Student: The target is an FHA domain-containing protein from Pycnococcus provasolii, possibly just one domain of it.

Target sequence: MISSTRCGFPSKNNVAAHPRRLCRPRLTLEKAASARCLRTSALRLIPSGSGDCGHLYDDPSECPTLPDIITLPDAGTSLLVGREVDGEGCIALPTVSGVHARVDVSGNGGVTVTDLDSTNGTYVENDTCDANRPTPLQVGKTVTFGDPFLAKFTLVDDSE

Starting minibinder: SEVEEAAEILHRMSGMPREAAYYFIMLLIRRLRKRGLELSAERLRRDPSYLEELYHRFRKTGPEGFLMMLARFWRRVKARRRQ

Structure prediction before any mutation:
Amino acid sequence: MISSTRCGFPSKNNVAAHPRRLCRPRLTLEKAASARCLRTSALRLIPSGSGDCGHLYDDPSECPTLPDIITLPDAGTSLLVGREVDGEGCIALPTVSGVHARVDVSGNGGVTVTDLDSTNGTYVENDTCDANRPTPLQVGKTVTFGDPFLAKFTLVDDSE
Amino acid sequence: SEVEEAAEILHRMSGMPREAAYYFIMLLIRRLRKRGLELSAERLRRDPSYLEELYHRFRKTGPEGFLMMLARFWRRVKARRRQ
């Protein structure tokens, strides 16, 4: 009945400021397990393309490294992805459009990808996304932003 | 399929890896469809100038990444014809 959020685990609590006790809890497990609003994203896009760059460059020394891991934002928010996007969604490759796609994380943690009419397309697994139409992306599946060698990513969920 | 056939033809003409040829064919089809055109694998096989026509059609209007690949495939095709 006490609104402190803190941690504590013991169910059987103190009078001054101790709220979490009753839950015994039992009840605490069901109320607590479902009540925690997890605001920290553990969803990430891990680069999983081959890294081959022979489609773009004759000289292997000009081959860019694979992009960094992209950490998806908190539930209920979105991330723009593209060559000219500032921040986490930046993929600085000539085969990626300046503003290529948008990744949305729903309140329950589901992920969708929306191609923003990119030049080379956005793909979930091997299927082309229709422009401006959200496509679900499941954990363990790949999304490609224009370039399957250099800009393919696998969605992973490291929530613990 | 016609995409796979066209990719194999381009692989053989250019010496580029099959995956890169397939990827380029997919992008080329996407660009052609925006102009109301379709890729012809038979014409690609039968007519050596078809790839050159495609190169000139898109060299001024395509995105930088596509143009880089187009030029690279065309250079490889020309180099193999000189051997």
């Amino acid at each position: 009945m006490i609104s402190s959020t803190r941690c504590g685990f013991p169910s059987k609590n103190n009078v001054a400021a101790h709220p979490r006790r009753l839950c015994r809890p039992r009840l605490t497990l069901e109320k607590a397990a479902s009540a925690r609003c997890l605001r920290t994203s553990a969803l990430r896009l891990i680069p999983s393309g081959s890294g081959d760059c022979g489609h773009l460059y004759d000289d292997p020394s000009e081959c860019p490294t694979l992009p960094d891991i992209i950490t998806l934002p908190d539930a209920g928010t979105s991330l723009l992805v593209g060559r000219e996007v500032d921040g986490e969604g930046c993929i600085a490759l000539p085969t990626v459009s300046g503003v290529h796609a948008r990744v949305d994380v729903s309140g329950n943690g589901g992920v969708t990808v929306t191609d923003l009419d990119s030049t080379n397309g956005t793909y979930v697994e091997n299927d082309t996304c229709d422009a401006n139409r959200p496509t679900p992306l499941q954990v363990g599946k790949t999304v490609t932003f224009g370039d399957p060698f250099l800009a393919k990513f696998t969605l992973v969920d490291d929530s613990e | 399929s016609e995409v796979e056939e066209a990719a194999e033809i381009l692989h053989r003409m250019s010496g580029m890896p099959r995956e890169a040829a397939y990827y380029f064919i997919m992008l080329l089809i996407r660009r052609l469809r925006k102009r109301g055109l379709e890729l012809s694998a038979e014409r690609l096989r039968r007519d050596p100038s078809y790839l050159e026509e495609l190169y000139h059609r898109f060299r001024k209007t395509g995105p930088e990444g596509f143009l880089m690949m187009l030029a690279r495939f065309w250079r490889r095709v020309k180099a193999r014809r000189r051997q």

Tutor: Every structure and binding effect here is inferred by computation rather than observed.

Student: In the first round, does p.Leu27Tyr in the binder compromise recognition of the target?

Tutor: Yes, predicted recognition is compromised. This helix 2 substitution adds an aromatic ring and a hydroxyl, but neither version docks reliably, so contacts cannot explain the loss. The starting design remains the parent.

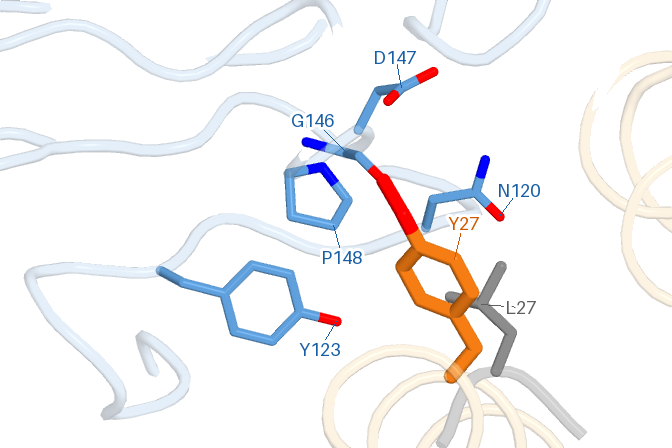
p.Leu27Tyr with target Asn120, Tyr123 and Gly146 to Pro148; close-ups show old side chains gray, new ones orange and target residues blue. These views use one predicted model apiece and draw its polar contacts as dashes; the description keeps to bonds found in a majority of the models.

Student: Say we engineer p.Glu19Ile into helix 2. Gain, loss, or no real change?

Tutor: A predicted loss. A negative charge gives way to a branched hydrocarbon, and the binder's placement stays uncertain.

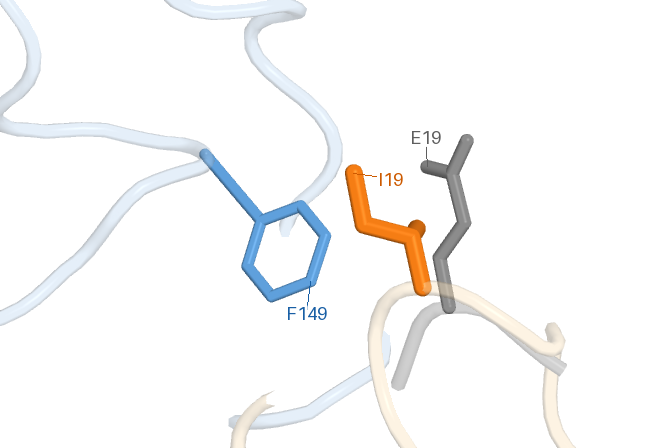
p.Glu19Ile with target Phe149.

Student: Would p.Leu27Phe be preferred over the parent?

Tutor: No, the parent is predicted to bind better. Both aromatics lose here, so tyrosine's hydroxyl is probably not the sole problem. Ring bulk might be, though no dependable pose confirms it.

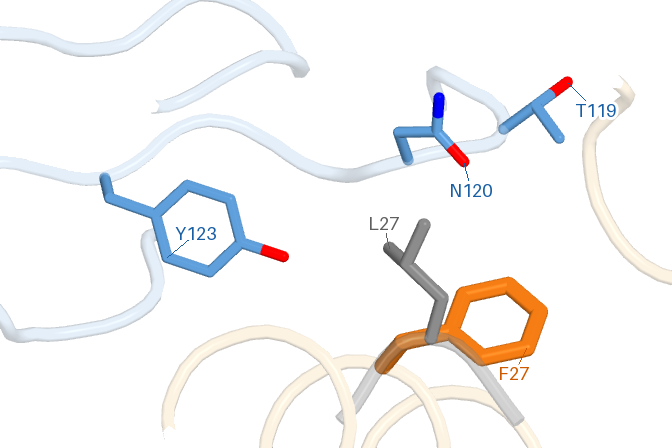
p.Leu27Phe with target Thr119, Asn120 and Tyr123.

Student: Is p.Gly65Lys favourable or unfavourable for binding?

Tutor: Unfavourable, as modelled. It puts a long, charged side chain in helix 5 where there was none. Crowding is conceivable, but the docking is too uncertain to tell.

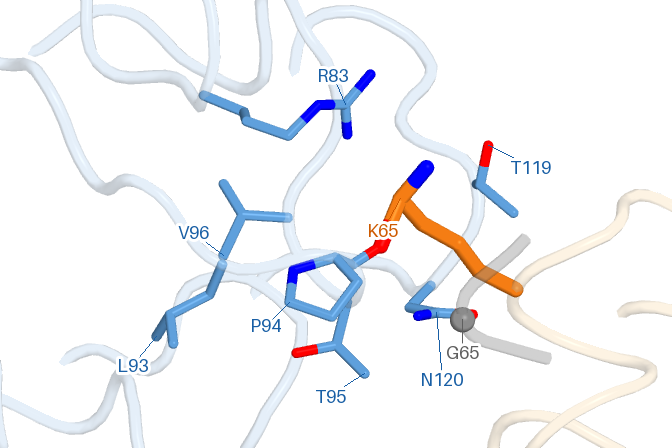
p.Gly65Lys with target Arg83, Leu93 to Val96, Thr119 and Asn120.

Student: Does binding rise after p.Tyr23Ser?

Tutor: No, it is predicted to fall. Helix 2 gives up a broad aromatic surface, although neither version has contacts I can trust.

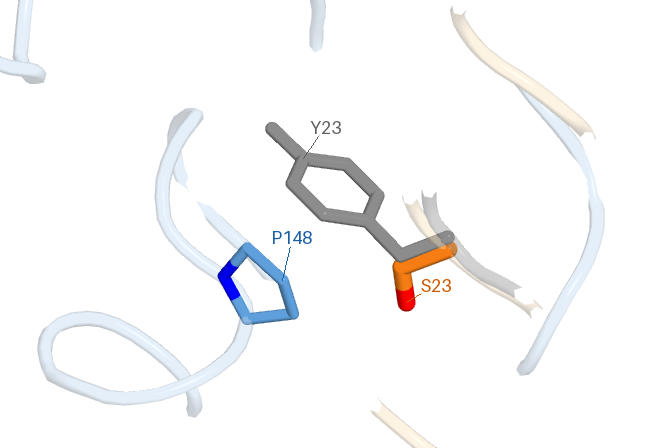
p.Tyr23Ser with target Pro148, the old binder superimposed on the new pose.

Student: Does p.Met68Arg compromise recognition?

Tutor: Yes, in the prediction it does. A flexible hydrophobic side chain in helix 5 becomes charged. That would be costly if buried, but the complex is still ill-defined.

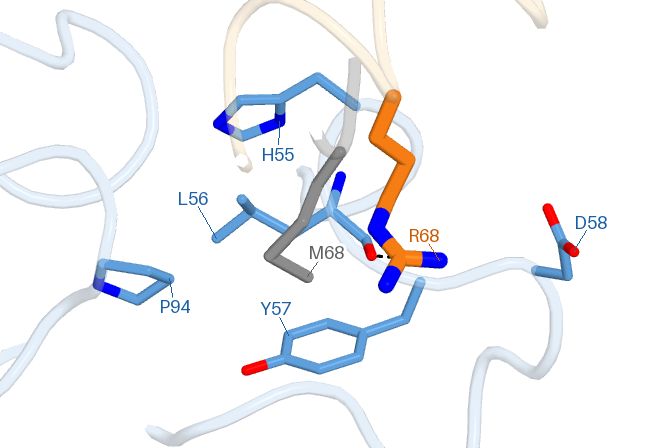
p.Met68Arg with target His55 to Asp58 and Pro94.

Student: Say we introduce p.Arg30Ser. Gain, loss, or no real change?

Tutor: No real change is predicted. The parent has no reliable placement, and the short serine in helix 2 makes no consistent contact with the target. Arg30 stays.

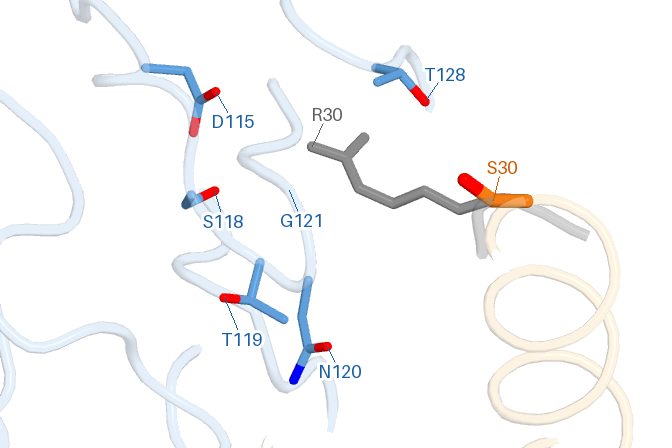
p.Arg30Ser with target Asp115, Ser118 to Gly121 and Thr128.

Student: Would p.Leu27Asp be preferred for engaging the target?

Tutor: No, the prediction favours the parent. Aspartate is small, so bulk cannot account for every loss at this position. Leucine's aliphatic character may matter, but again there is no settled pose.

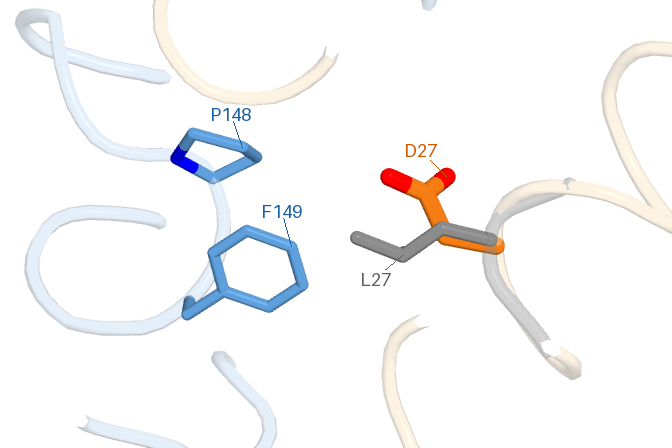
p.Leu27Asp with target Pro148 and Phe149, the old binder superimposed on the new pose.

Student: Is p.Leu27Asp + p.Arg72Pro favourable or unfavourable?

Tutor: Unfavourable, by prediction, with the docking still unresolved. Proline removes a positive charge and could distort helix 5, but the aspartate already loses alone, so proline's share is unknown.

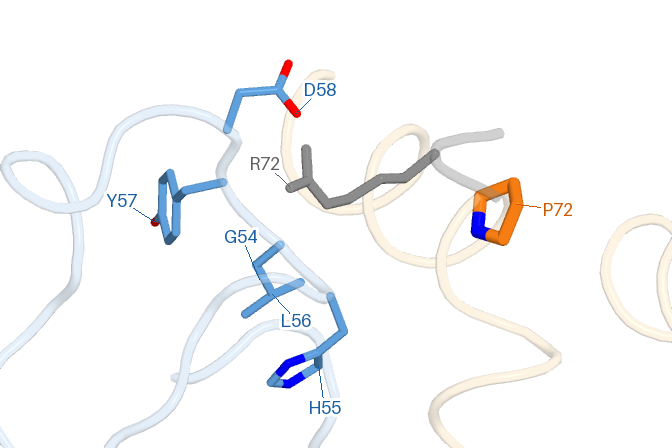
p.Arg72Pro with target Gly54 to Asp58.

Student: Does binding rise after p.Met69Gln?

Tutor: No, computed binding falls. Glutamine brings a polar amide to helix 5 at a similar length. Lost hydrophobic character may be responsible, though no trustworthy contacts show it.

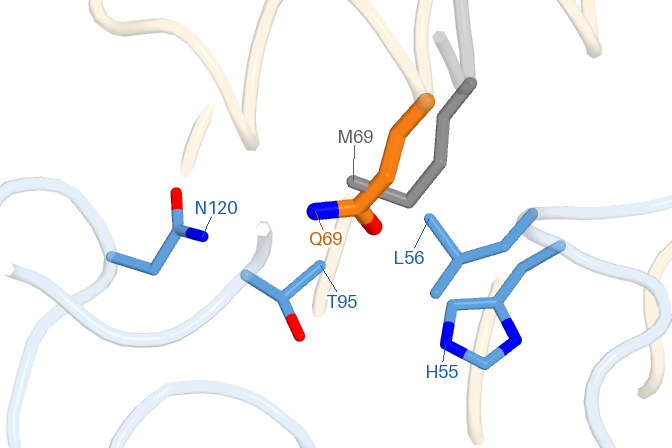
p.Met69Gln with target His55, Leu56, Thr95 and Asn120.

Student: Does p.Pro17Ser compromise recognition?

Tutor: No, predicted recognition improves, and this becomes the parent. The position lies in the loop before helix 2, and serine has no persistent target contact, so the effect seems indirect. Releasing proline's backbone constraint might help the helix settle against the target.

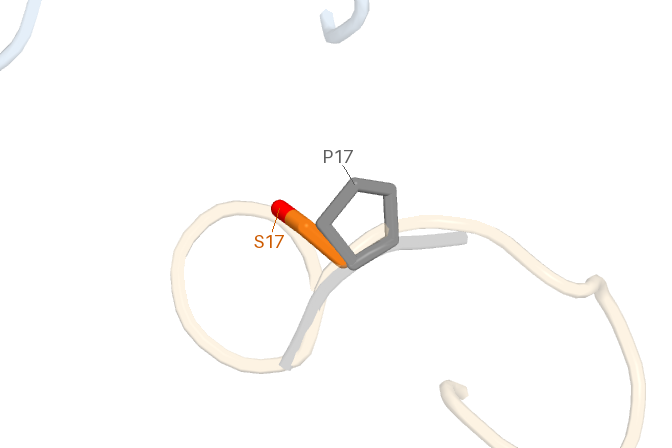
p.Pro17Ser, with no target residue near enough to draw.

Student: Say we add p.Ala20His to that parent. Gain, loss, or no real change?

Tutor: A predicted gain, and it is carried forward. Ala20, in helix 2, only grazes target His55 and Phe149. Histidine rests against both, reaches target Gly54 and hydrogen-bonds to target Asp52. Its ring plausibly fills spare room while offering the carboxylate a polar partner. Further along, binder Arg30 gains a hydrogen bond to the backbone of target Thr119.

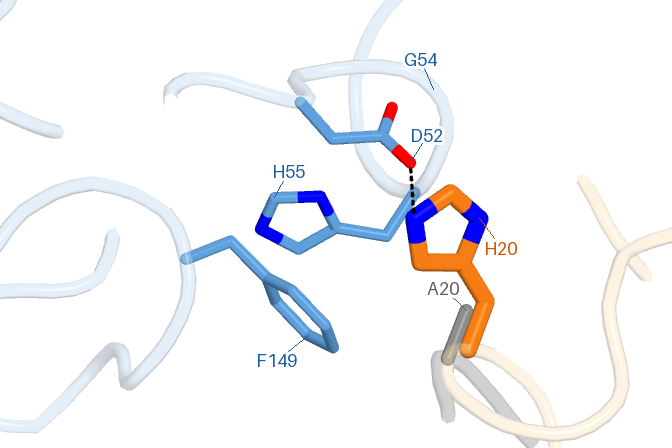
p.Ala20His with target Asp52, Gly54, His55 and Phe149.

Student: Would p.Leu27Met be preferred over this parent?

Tutor: No, neither is predicted to bind better. Leucine and methionine both lie against target Asn120, and binder Arg30 picks up contact with that residue without evident benefit. A non-aromatic hydrophobic side chain of about this size seems sufficient. Leu27 stays.

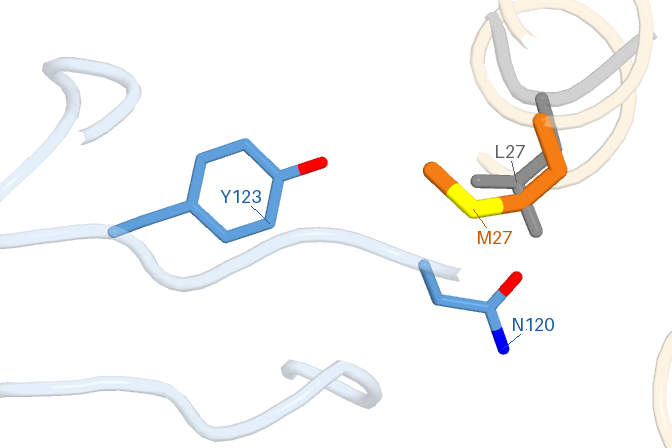
p.Leu27Met with target Asn120 and Tyr123.

Student: Is p.Arg30Met + p.Met68Ile favourable or unfavourable?

Tutor: Unfavourable in the model, so both are dropped. Binder Arg30 hydrogen-bonds to the backbone of target Ser118 and Thr119, whereas methionine has no side-chain donor and merely brushes Thr119. Binder Met68 nestles against target Leu56, Tyr57 and Pro94, while the shorter, branched isoleucine loses Tyr57. Either substitution could cause the decline, or both.

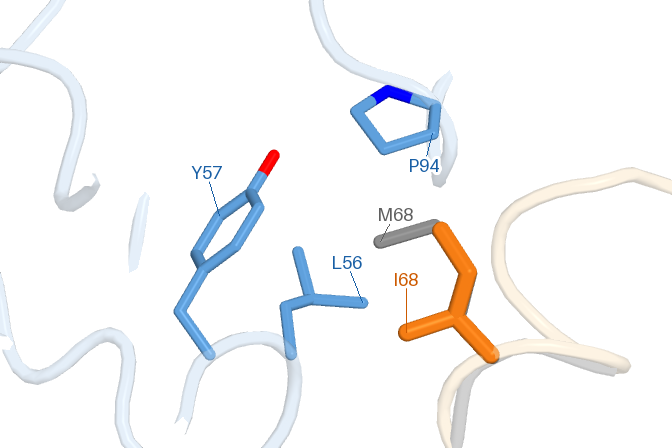
p.Met68Ile with target Leu56, Tyr57 and Pro94.

Student: Does binding rise after p.Arg31Lys + p.Pro63Asp?

Tutor: Yes, predicted binding rises sharply, making this the parent. In helix 2, Arg31 hydrogen-bonds to target Asn120. Lysine keeps that bond and also engages the side chain and backbone of target Thr119, perhaps because its compact amino group fits this loop better. In the binder loop before helix 5, Pro63 simply leans on Thr119, whereas aspartate hydrogen-bonds to it.

Elsewhere, binder Arg72 gains a hydrogen bond to the backbone of target Tyr57, and binder Arg30 loses its bond to the Thr119 backbone. The richer bonding around Thr119 probably helps, but the credit cannot be divided between the substitutions.

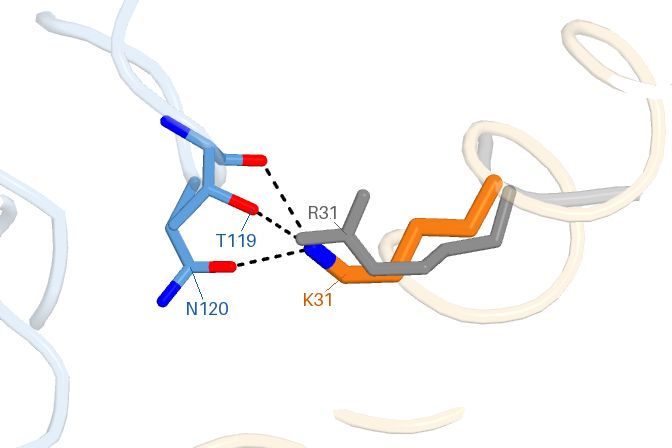
p.Arg31Lys with target Thr119 and Asn120.

Student: Does p.Lys31Thr compromise recognition?

Tutor: Yes, predicted recognition is severely compromised. Lysine's hydrogen bonds to target Thr119 and Asn120 vanish, and threonine, presumably too short, makes no lasting target contact. Binder Arg30 regains its bond to the Thr119 backbone, but that does not compensate, even with Asp63 still present. This suggests position 31 needs a long donor, though it does not isolate lysine's advantage over arginine. Lys31 stays.

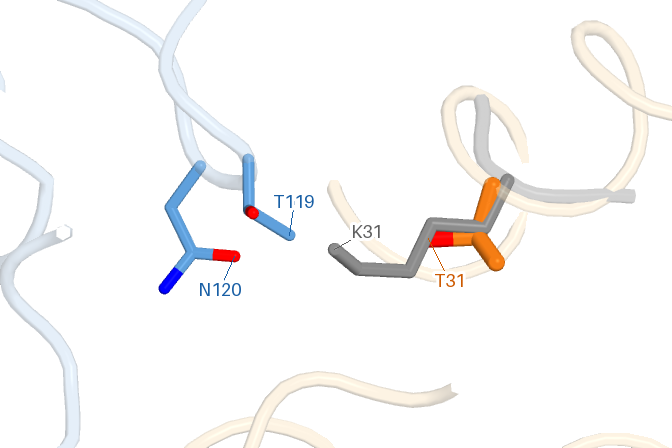
p.Lys31Thr with target Thr119 and Asn120.

Student: Which design is best overall?

Tutor: The one carrying p.Pro17Ser + p.Ala20His + p.Arg31Lys + p.Pro63Asp. It is predicted to bind far better than the start, and its interface is modelled with confidence.

Final sequence: SEVEEAAEILHRMSGMSREHAYYFIMLLIRKLRKRGLELSAERLRRDPSYLEELYHRFRKTGDEGFLMMLARFWRRVKARRRQ

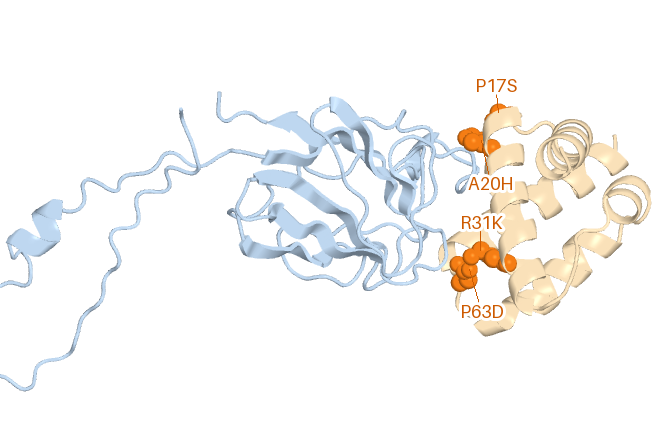
The whole final complex, with the target pale blue, the binder pale orange and side chains differing from the start as orange spheres.

Student: What does this target want from a binder?

Tutor: The predictions favour helices 2 and 5 lying against the target's loops. The target's Ser118 to Asn120 stretch takes hydrogen bonds from long donors, binder Lys31 and Arg30, and from the acceptor Asp63, with binder Leu27 resting on Asn120.

Around target His55 and Phe149, rings are favoured. Binder His20 and Tyr23 contact both, with His20 bonding to target Asp52, and Tyr23 covering target Pro148 and bonding to the Gly146 backbone. Binder Glu19 also touches Phe149.

In helix 5, flexible hydrophobic side chains appear suitable: Met68 against target Leu56, Tyr57 and Pro94, and Met69 against target His55. Binder Glu64 touches target Pro94, and Gly65 forms a backbone-to-backbone hydrogen bond with it, a close approach that may explain the preference for glycine over lysine. Positive charge suits binder positions 72 and 75, whose arginines form salt bridges with target Asp58. Away from the interface, serine is favoured over proline at binder position 17.

Above all, the predictions argue against shortening Lys31 to threonine. More tentatively, since these losses come without a reliable pose, they disfavour aromatics or aspartate at binder position 27, isoleucine at 19, serine at 23, lysine at 65, arginine at 68 and glutamine at 69.